# Side-chain changes in a nanobody designed against OmpA

The starting design is a 118-residue nanobody (VHH) that does not settle into any well-defined position on its target, the outer membrane protein OmpA of Pseudomonadota. The target sequence may cover just one domain of that protein.

Target: MNGAVLVLLAGIVAFLQHPAPDRVVLLPAPDGSVGKVIVSTAGGEKEIAQAYATAAVTPGGGVQSGSAAETEVATRYADVLQARPRRPASYLLYFQNDSDQLTDASQATLEALKQDVASRPVPEILVIGHTDLVGSSDYNDNLSLQRAQVIAGMLQQLGVQPKSLEVTGRGMREPLVPTANGVEEPRNRRVEVSVR

Starting design: QVQLVQSGGGLVQAGGSLRLSCAASVRILRINAMGWYRQAPGKQRELVADIRSSGKTSYADSGKGRFTISRDNAKNTVYLQMNRLKPEDTAVYYCHANPSYFDSSAAWGQGTQVTVSS

In silico complex, binder last:
């Protein structure tokens, strides 16, 4: 019986809904942790809680537990594994004073970001501008968006071609380093580029 | 790099008025925003008002309707007119400027004391 396969990431508590899949394989999280999954049908129920454990629906409607080799999972379910989301990465970019040019450190970060996007099959990019807590909220909302727009333009000029590119400004609402109002903080005057 | 020199301030009775001035070392139309913060003893610095290069203004609720920010491009100066002053307005007032979109820091004036007696 070769039916549909539900592959569940470890570290996520999943409640089995009906109808149950033909076969479930439990994957470890990247940190090696493993959750647990209960597979239930009208004919039975099994809990699996070990990396690469399986639960399969028998022809009689019951549930049989087992295990799969890591190499078998990598080979047999390659399409499903490749389709799962990669972890988002976040990159921080800073401008030179009185310039729309990036700092030298941020130029290196931009190169790493380009390579990361190129390595992803369906890259999605979010560009988020930020400010410190100096100036009015309205001023900083506009400033943060303009900074983000400059970075988005740089990405496009460099040939970065994501499936989606979203640009937003968060003003002073999301400081990287907490400060009192009116306190300059260069670490907060940044553009965050999230790649997923 | 942008230098700000403040003047004005002093002691006034409640209900009175003061005008604060802030002169910039560069043309103020080239400065994205200029404005005023204040800080009372033991309190955090708070924005009072700003004016953008476009002429658009913003005011904190504490001074809205009583304070007016304005500029004189020929004198390279920004003004804060403070009317109907209250003892709660007692603070050191600081001028600030954000010179450009990409400036990593603001410029600050030296501060001027405003004291409002009851």

All structures and effects on binding described here come from computation, and none is measured. Each step alters the parent, meaning the best design so far, and is compared with it. Changed residues always belong to the binder, and the partners they contact belong to OmpA. Numbering runs sequentially along each chain, without an antibody numbering scheme.

## CDR3 positions 102 to 105

Step 1, Ser105→Phe, gives a predicted loss. A small hydroxyl side chain becomes a bulky aromatic one, but neither version docks reliably, so no particular contact can be blamed.

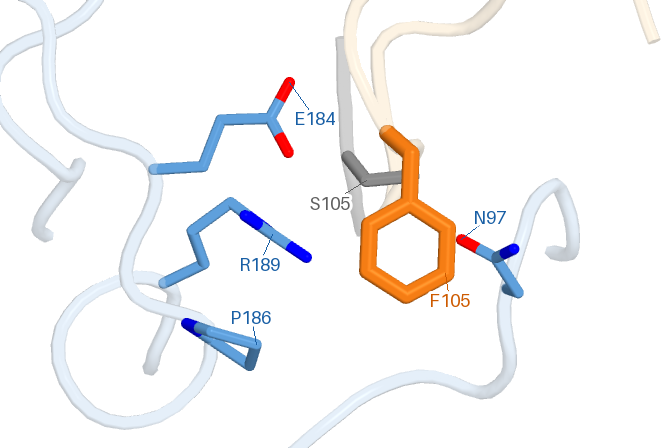
Ser105→Phe near target Asn97, Glu184, Pro186 and Arg189, with the old side chain gray, the new one orange and target residues blue. Each close-up shows one of several predicted models, with close polar atoms joined by dashes; a bond that most other predictions lack is treated as absent in the text.

In step 2, Ser104→Glu is also a predicted loss. The loop acquires a longer, negatively charged side chain, while the binder's placement remains too uncertain to interpret.

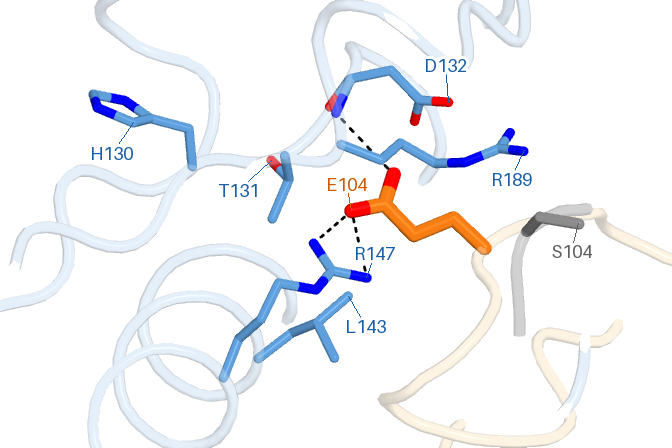
Ser104→Glu near target Asp132, Leu143, Arg147 and Arg189, with the old binder laid onto the new pose.

Step 3 combines Asp103→Glu + Ser105→Met, for a predicted loss. Both side chains lengthen, one staying acidic and the other turning hydrophobic. There is still no dependable binding mode, and the starting design remains the parent.

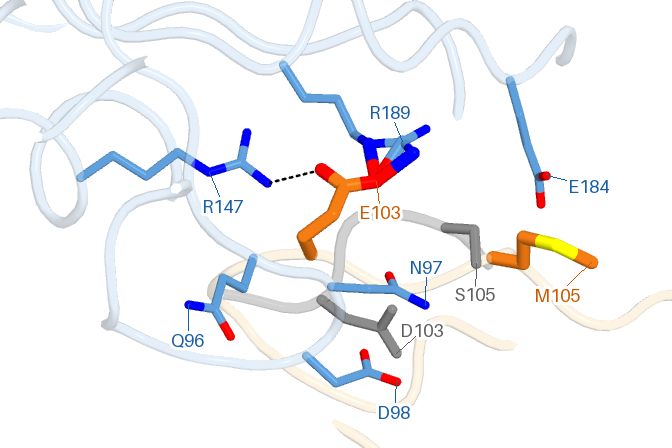
Asp103→Glu + Ser105→Met near target Asn97, Asp98, Arg147 and Arg189.

Phe102→Leu, in step 4, brings a large predicted gain. The previously unsettled binder now has a defined position, with Leu102 nestled against target Phe95, Asp100, Gln146, Arg147 and Val150 and its backbone hydrogen-bonded to Asp100 and Arg147. The site lies between an OmpA loop and a helix, and a flexible aliphatic side chain probably fits there more easily than a rigid ring. Leu102 is carried forward.

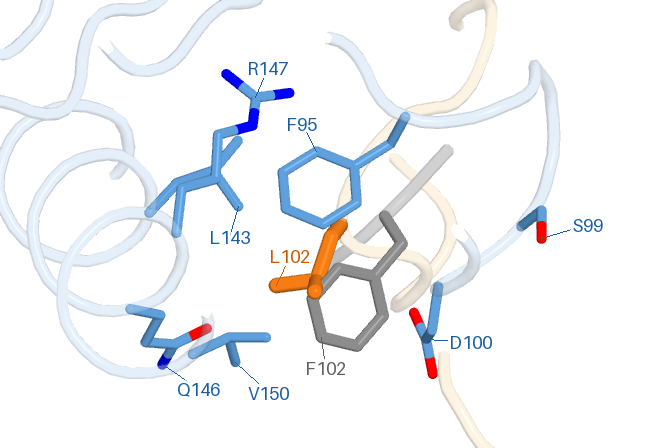
Phe102→Leu among target Phe95, Asp100, Gln146, Arg147 and Val150.

Step 5, Asp103→Gly + Ser105→Thr, yields a large predicted gain. Gly103 gives up the aspartate's packing on target Phe95 and Arg189 and its salt bridge to Arg189, but keeps the backbone-to-backbone hydrogen bonds with Asp98 and Ser99. Where Ser105 hydrogen-bonded to Asn97, Thr105 packs against Asn97 and Asp98 and directs its hydrogen bonds to Asp98 alone. The binder's Ser104 also stops packing on Asp98.

Glycine may let the loop lie more comfortably while threonine's methyl group adds packing, although the credit cannot be divided from this step. Both changes enter the parent.

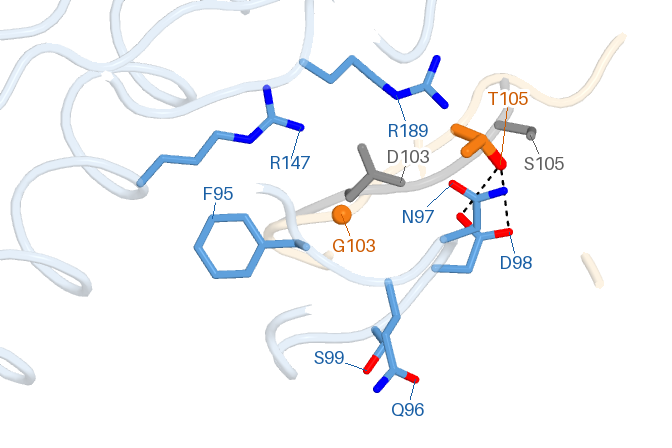
Asp103→Gly + Ser105→Thr beside target Phe95, Asn97, Asp98, Ser99 and Arg189.

With Gly103→Asn, step 6 shows a predicted loss. Asparagine keeps the backbone pairing, packs on target Phe95, and adds hydrogen bonds to Arg189 and the backbone of Phe95 and Gln96. However, the binder's Thr105 loses its packing on Asn97 and moves its hydrogen bonds from Asp98 to Asn97, while Ser104 leans on Asp98 again. This partial return to the earlier arrangement suggests that a side chain at 103 shifts its neighbors. Glycine stays.

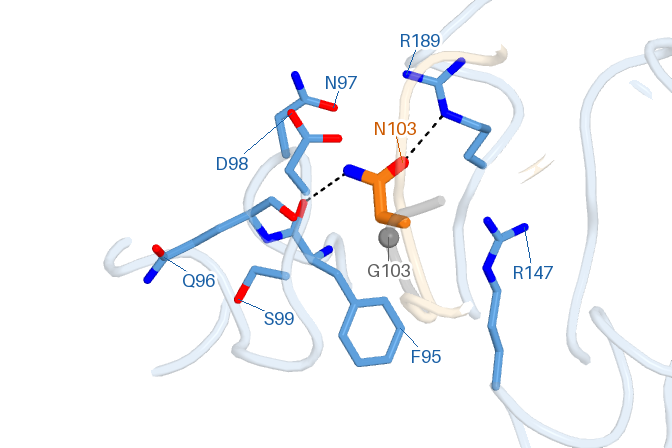
Gly103→Asn beside target Phe95, Gln96, Asp98, Ser99 and Arg189.

## CDR3 from its base to its tip

Step 7 makes Asn98→His at the base of the binder's CDR3 and produces a predicted gain. The asparagine packed only on target Tyr139. Histidine keeps that contact, packs on Val134 as well, and hydrogen-bonds to the Val134 backbone. A ring that offers both a flat face and a polar nitrogen seems well suited to this mix of hydrophobic side chains and exposed backbone. His98 joins the parent.

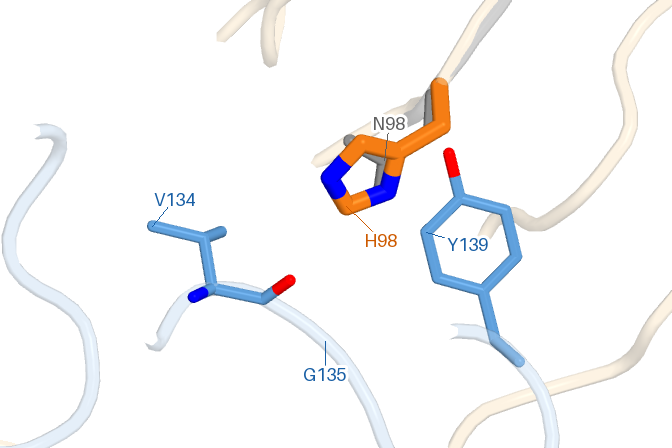
Asn98→His near target Val134, Gly135 and Tyr139.

A predicted loss follows Tyr101→Phe + Ser104→Asp in step 8. Phenylalanine rests on target Asp98 and Ser99 as tyrosine did. Ser104 only grazed Asp98, Tyr139, Arg147 and Arg189, whereas aspartate forms a salt bridge with Arg147, a hydrogen bond to Tyr139 and a backbone hydrogen bond to Arg189. Meanwhile, the binder's His98 loses its bond to Val134, and Thr105 no longer packs on Arg189. Those losses may outweigh the new polar contacts, but neither change can be singled out.

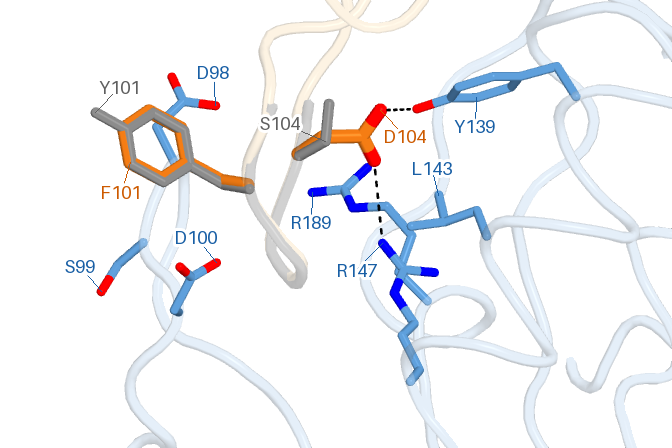
Tyr101→Phe + Ser104→Asp near target Asp98, Ser99, Tyr139, Arg147 and Arg189.

Step 9, Ser104→His, results in a large predicted loss. Unlike serine, histidine packs on target Tyr139 and Leu143, and its backbone bonds to Arg189. Elsewhere in the binder, Arg52 trades its salt bridge with Asp138 for a hydrogen bond to Ser136, Thr105 loses its Asn97 packing and a bond to Asp98, and the Ala106 backbone picks up Glu184. Making room for the ring appears to disturb contacts as far away as CDR2.

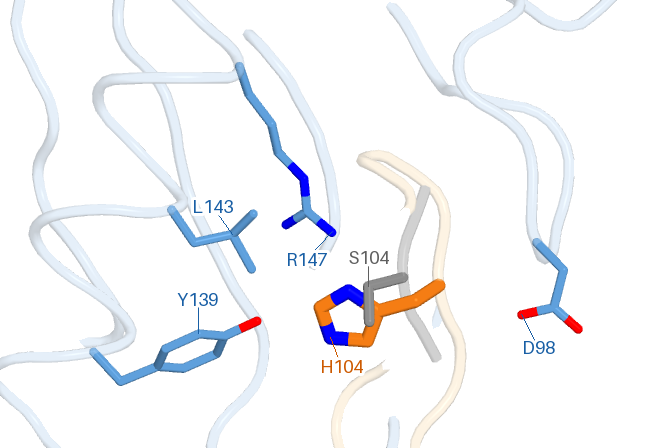
Ser104→His near target Asp98, Tyr139, Leu143 and Arg147.

In step 10, Gly103→Ala causes a large predicted loss. The added methyl group packs on target Phe95, and the backbone bonds to Asp98 and Ser99 survive. Yet the binder's Ser104 and Thr105 rearrange just as they did with Asn103. Even the smallest added side chain thus seems to unsettle the loop, perhaps because it needs glycine's backbone freedom. Asparagine's extra hydrogen bonds may explain why it costs less than alanine.

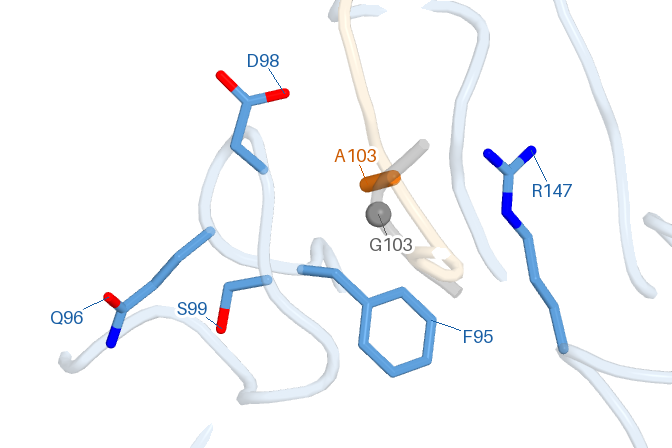
Gly103→Ala beside target Phe95, Gln96, Asp98, Ser99 and Arg147.

## CDR2 alongside CDR3

Step 11, Lys56→Gln in CDR2, leaves predicted binding essentially unchanged. Lysine only brushes target Asp138, and glutamine makes no lasting contact with OmpA. The positive charge seems to contribute little at this edge of the interface, and the parent keeps Lys56.

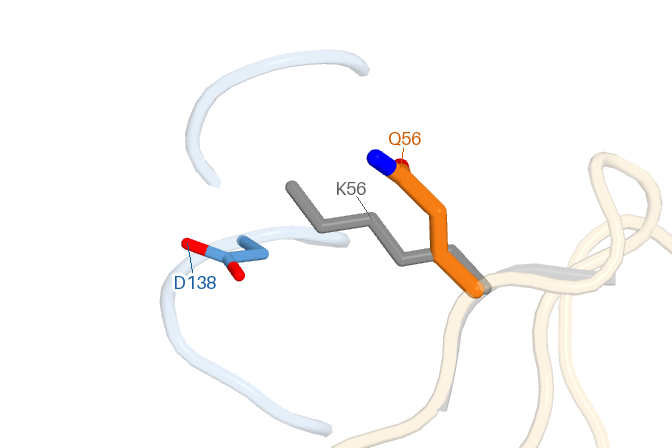
Lys56→Gln near target Asp138.

Ser58→Leu + Gly103→Lys, in step 12, leads to a large predicted loss. In the parent, Ser58 lies in marginal contact with target Ser136, and Gly103 pairs with the backbone of Asp98 and Ser99. The variant no longer docks in a dependable way. A long, positive side chain near target Arg147 and Arg189 is a plausible cause, given the other results at 103, but Leu58 may contribute too.

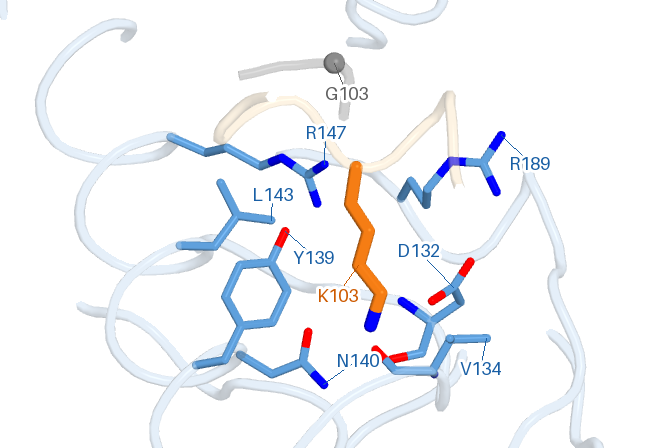
Gly103→Lys near target Tyr139, Leu143, Arg147 and Arg189, with the variant laid onto the parent's pose.

## CDR3 positions 101 to 104

For Ser104→Arg, step 13 returns a large predicted loss. Of serine's light contacts, arginine retains only the one with target Asp98 and forms no salt bridge, while the binder's Ala106 backbone again bonds to Glu184. The long side chain may find too little room, and its charge is a poor match for target Arg147 and Arg189.

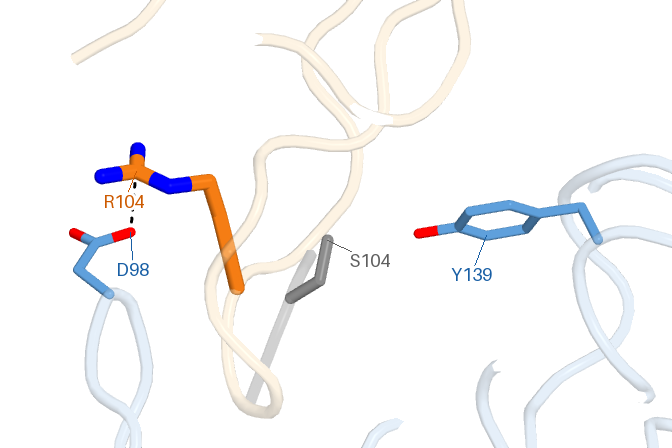
Ser104→Arg near target Asp98 and Tyr139.

Step 14 tries Ser104→Asn and gives a large predicted loss. Asparagine adds a hydrogen bond to target Tyr139 and the binder's Ala106 backbone bonds to Glu184, but Thr105 comes away from Arg189. These modest differences do not fully explain so large an effect. Still, acidic, basic and neutral replacements at 104 all appear in losing designs, and all are bigger than serine, which points to limited space more than to charge.

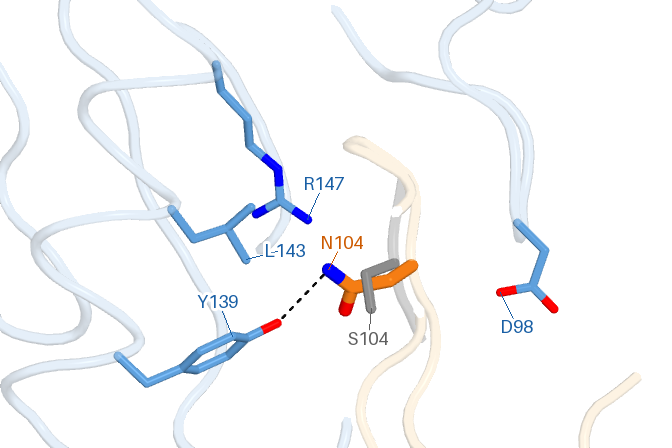
Ser104→Asn near target Asp98, Tyr139, Leu143 and Arg147.

In step 15, Leu102→Val + Gly103→Asn amounts to a large predicted loss. Valine keeps leucine's backbone bonds and its packing on target Phe95 and Asp100, but no longer packs on Gln146, Arg147 or Val150 in the helix. Asn103 makes its step 6 contacts plus a bond to Asn97. Elsewhere, the binder gains bonds from Asp50 to the Ser136 backbone and from Ala106 to Glu184, but loses those from Arg45 to Gly182 and His98 to Val134, along with Thr105's packing on Asn97.

Asn103 alone cost less, albeit in an earlier parent, so valine's shorter reach probably adds to the damage.

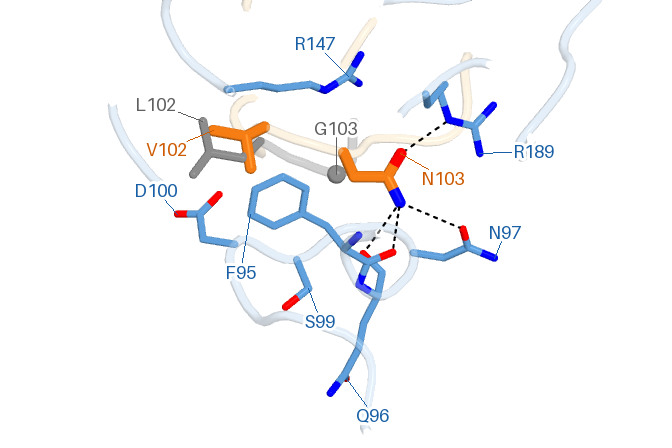
Leu102→Val + Gly103→Asn near target Phe95, Asn97, Asp100, Arg147 and Arg189.

A large predicted loss accompanies Gly103→Tyr in step 16. The ring packs widely, on target Phe95, Gln96, Asn97, Arg147 and Arg189, and the tyrosine hydrogen-bonds to the Pro186 backbone. However, glycine's backbone pairing with Ser99 disappears. The binder's Leu102 also loses its packing on Asp100, and Thr105 loses its Asn97 packing and a bond to Asp98, while Ala106 bonds to Glu184. The ring apparently makes its contacts by displacing the loop that carries it.

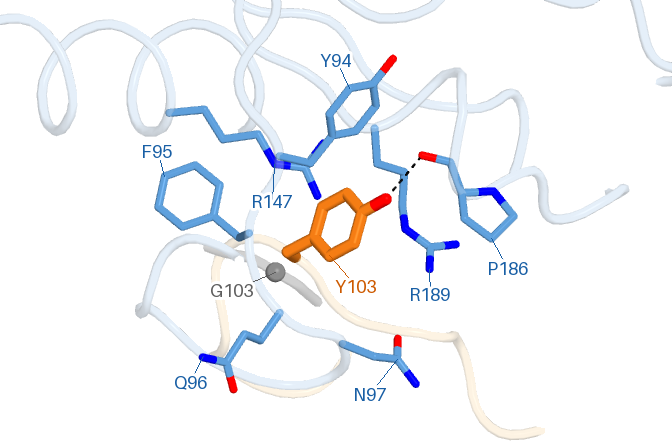
Gly103→Tyr among target Phe95, Gln96, Asn97, Arg147, Pro186 and Arg189.

Step 17, Tyr101→Arg, incurs a large predicted loss. Arginine packs on target Asp98 and Ser99 like tyrosine and adds a salt bridge to Asp100. The binder's Thr105 drops a hydrogen bond to Asp98, and Ala106 gains one to Glu184. The new charge pair may be a poor substitute for a flat, rigid ring lying against the target loop.

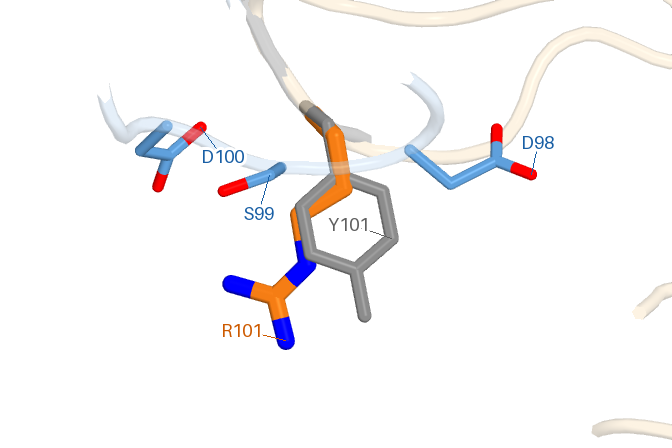
Tyr101→Arg beside target Asp98, Ser99 and Asp100.

Tyr101→Ile, in step 18, comes out as a large predicted loss. Isoleucine still packs on target Asp98 and Ser99, but the binder loses Leu102's packing on Asp100, Thr105's packing on Asn97 and Arg45's bond to the Gly182 backbone. A side chain that branches next to the backbone may distort the loop. The milder loss in the design carrying Phe101 is consistent with a preference for an aromatic ring.

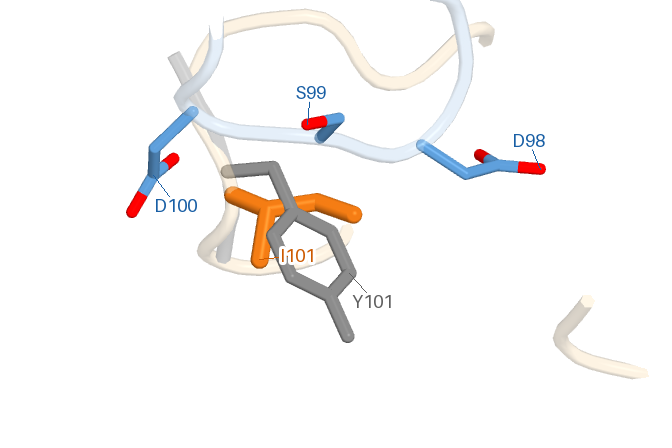
Tyr101→Ile beside target Asp98, Ser99 and Asp100.

## The whole interface

The best design is the parent established in step 7, carrying Asn98→His + Phe102→Leu + Asp103→Gly + Ser105→Thr. It shows a large predicted gain over the start and has a well-defined modelled interface.

Final design: QVQLVQSGGGLVQAGGSLRLSCAASVRILRINAMGWYRQAPGKQRELVADIRSSGKTSYADSGKGRFTISRDNAKNTVYLQMNRLKPEDTAVYYCHAHPSYLGSTAAWGQGTQVTVSS

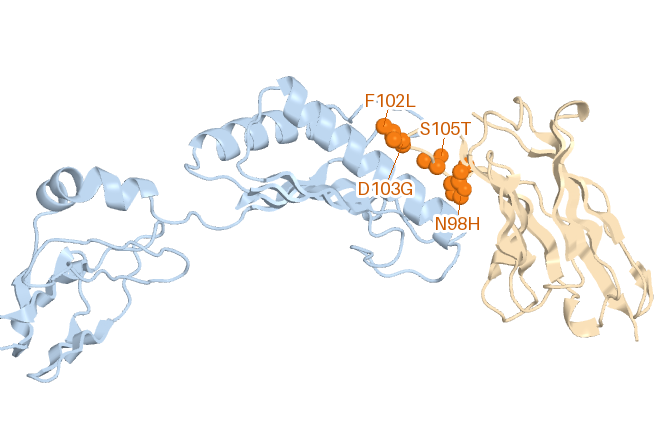
The whole final complex, with the target pale blue, the binder pale orange and the side chains that differ from the start as orange spheres.

Unchanged binder residues support CDR3 in this model. Asn32, Ala33 and Arg52 pack on target Tyr139, Arg52 forms a salt bridge with Asp138, and Leu47 and Asp50 meet Ser136. Framework residues Tyr37 and Arg45 hydrogen-bond to the backbone of Gly135 and Gly182, respectively. Trp108 packs on Val134 and bonds to Glu184, against which Ala106 also rests.

The predictions favor a CDR3 that lies closely along the OmpA loop from Phe95 to Asp100. On the binder, they favor leucine at 102 to reach the adjoining helix, glycine at 103 for backbone pairing, and a small serine at 104. Around this core, they favor tyrosine at 101, histidine at 98 against target Val134 and Tyr139, and threonine at 105 against Asn97 and Asp98, though threonine is only assessed together with Gly103. Binder position 56 appears to matter little.

They disfavor a side chain at 103, added bulk at 104, phenylalanine or probably valine at 102, and arginine or isoleucine at 101. Extra salt bridges and hydrogen bonds repeatedly fail to bring a predicted gain when the surrounding CDR3 contacts shift, so the fit of the whole loop appears to matter more than the contacts of any one new side chain.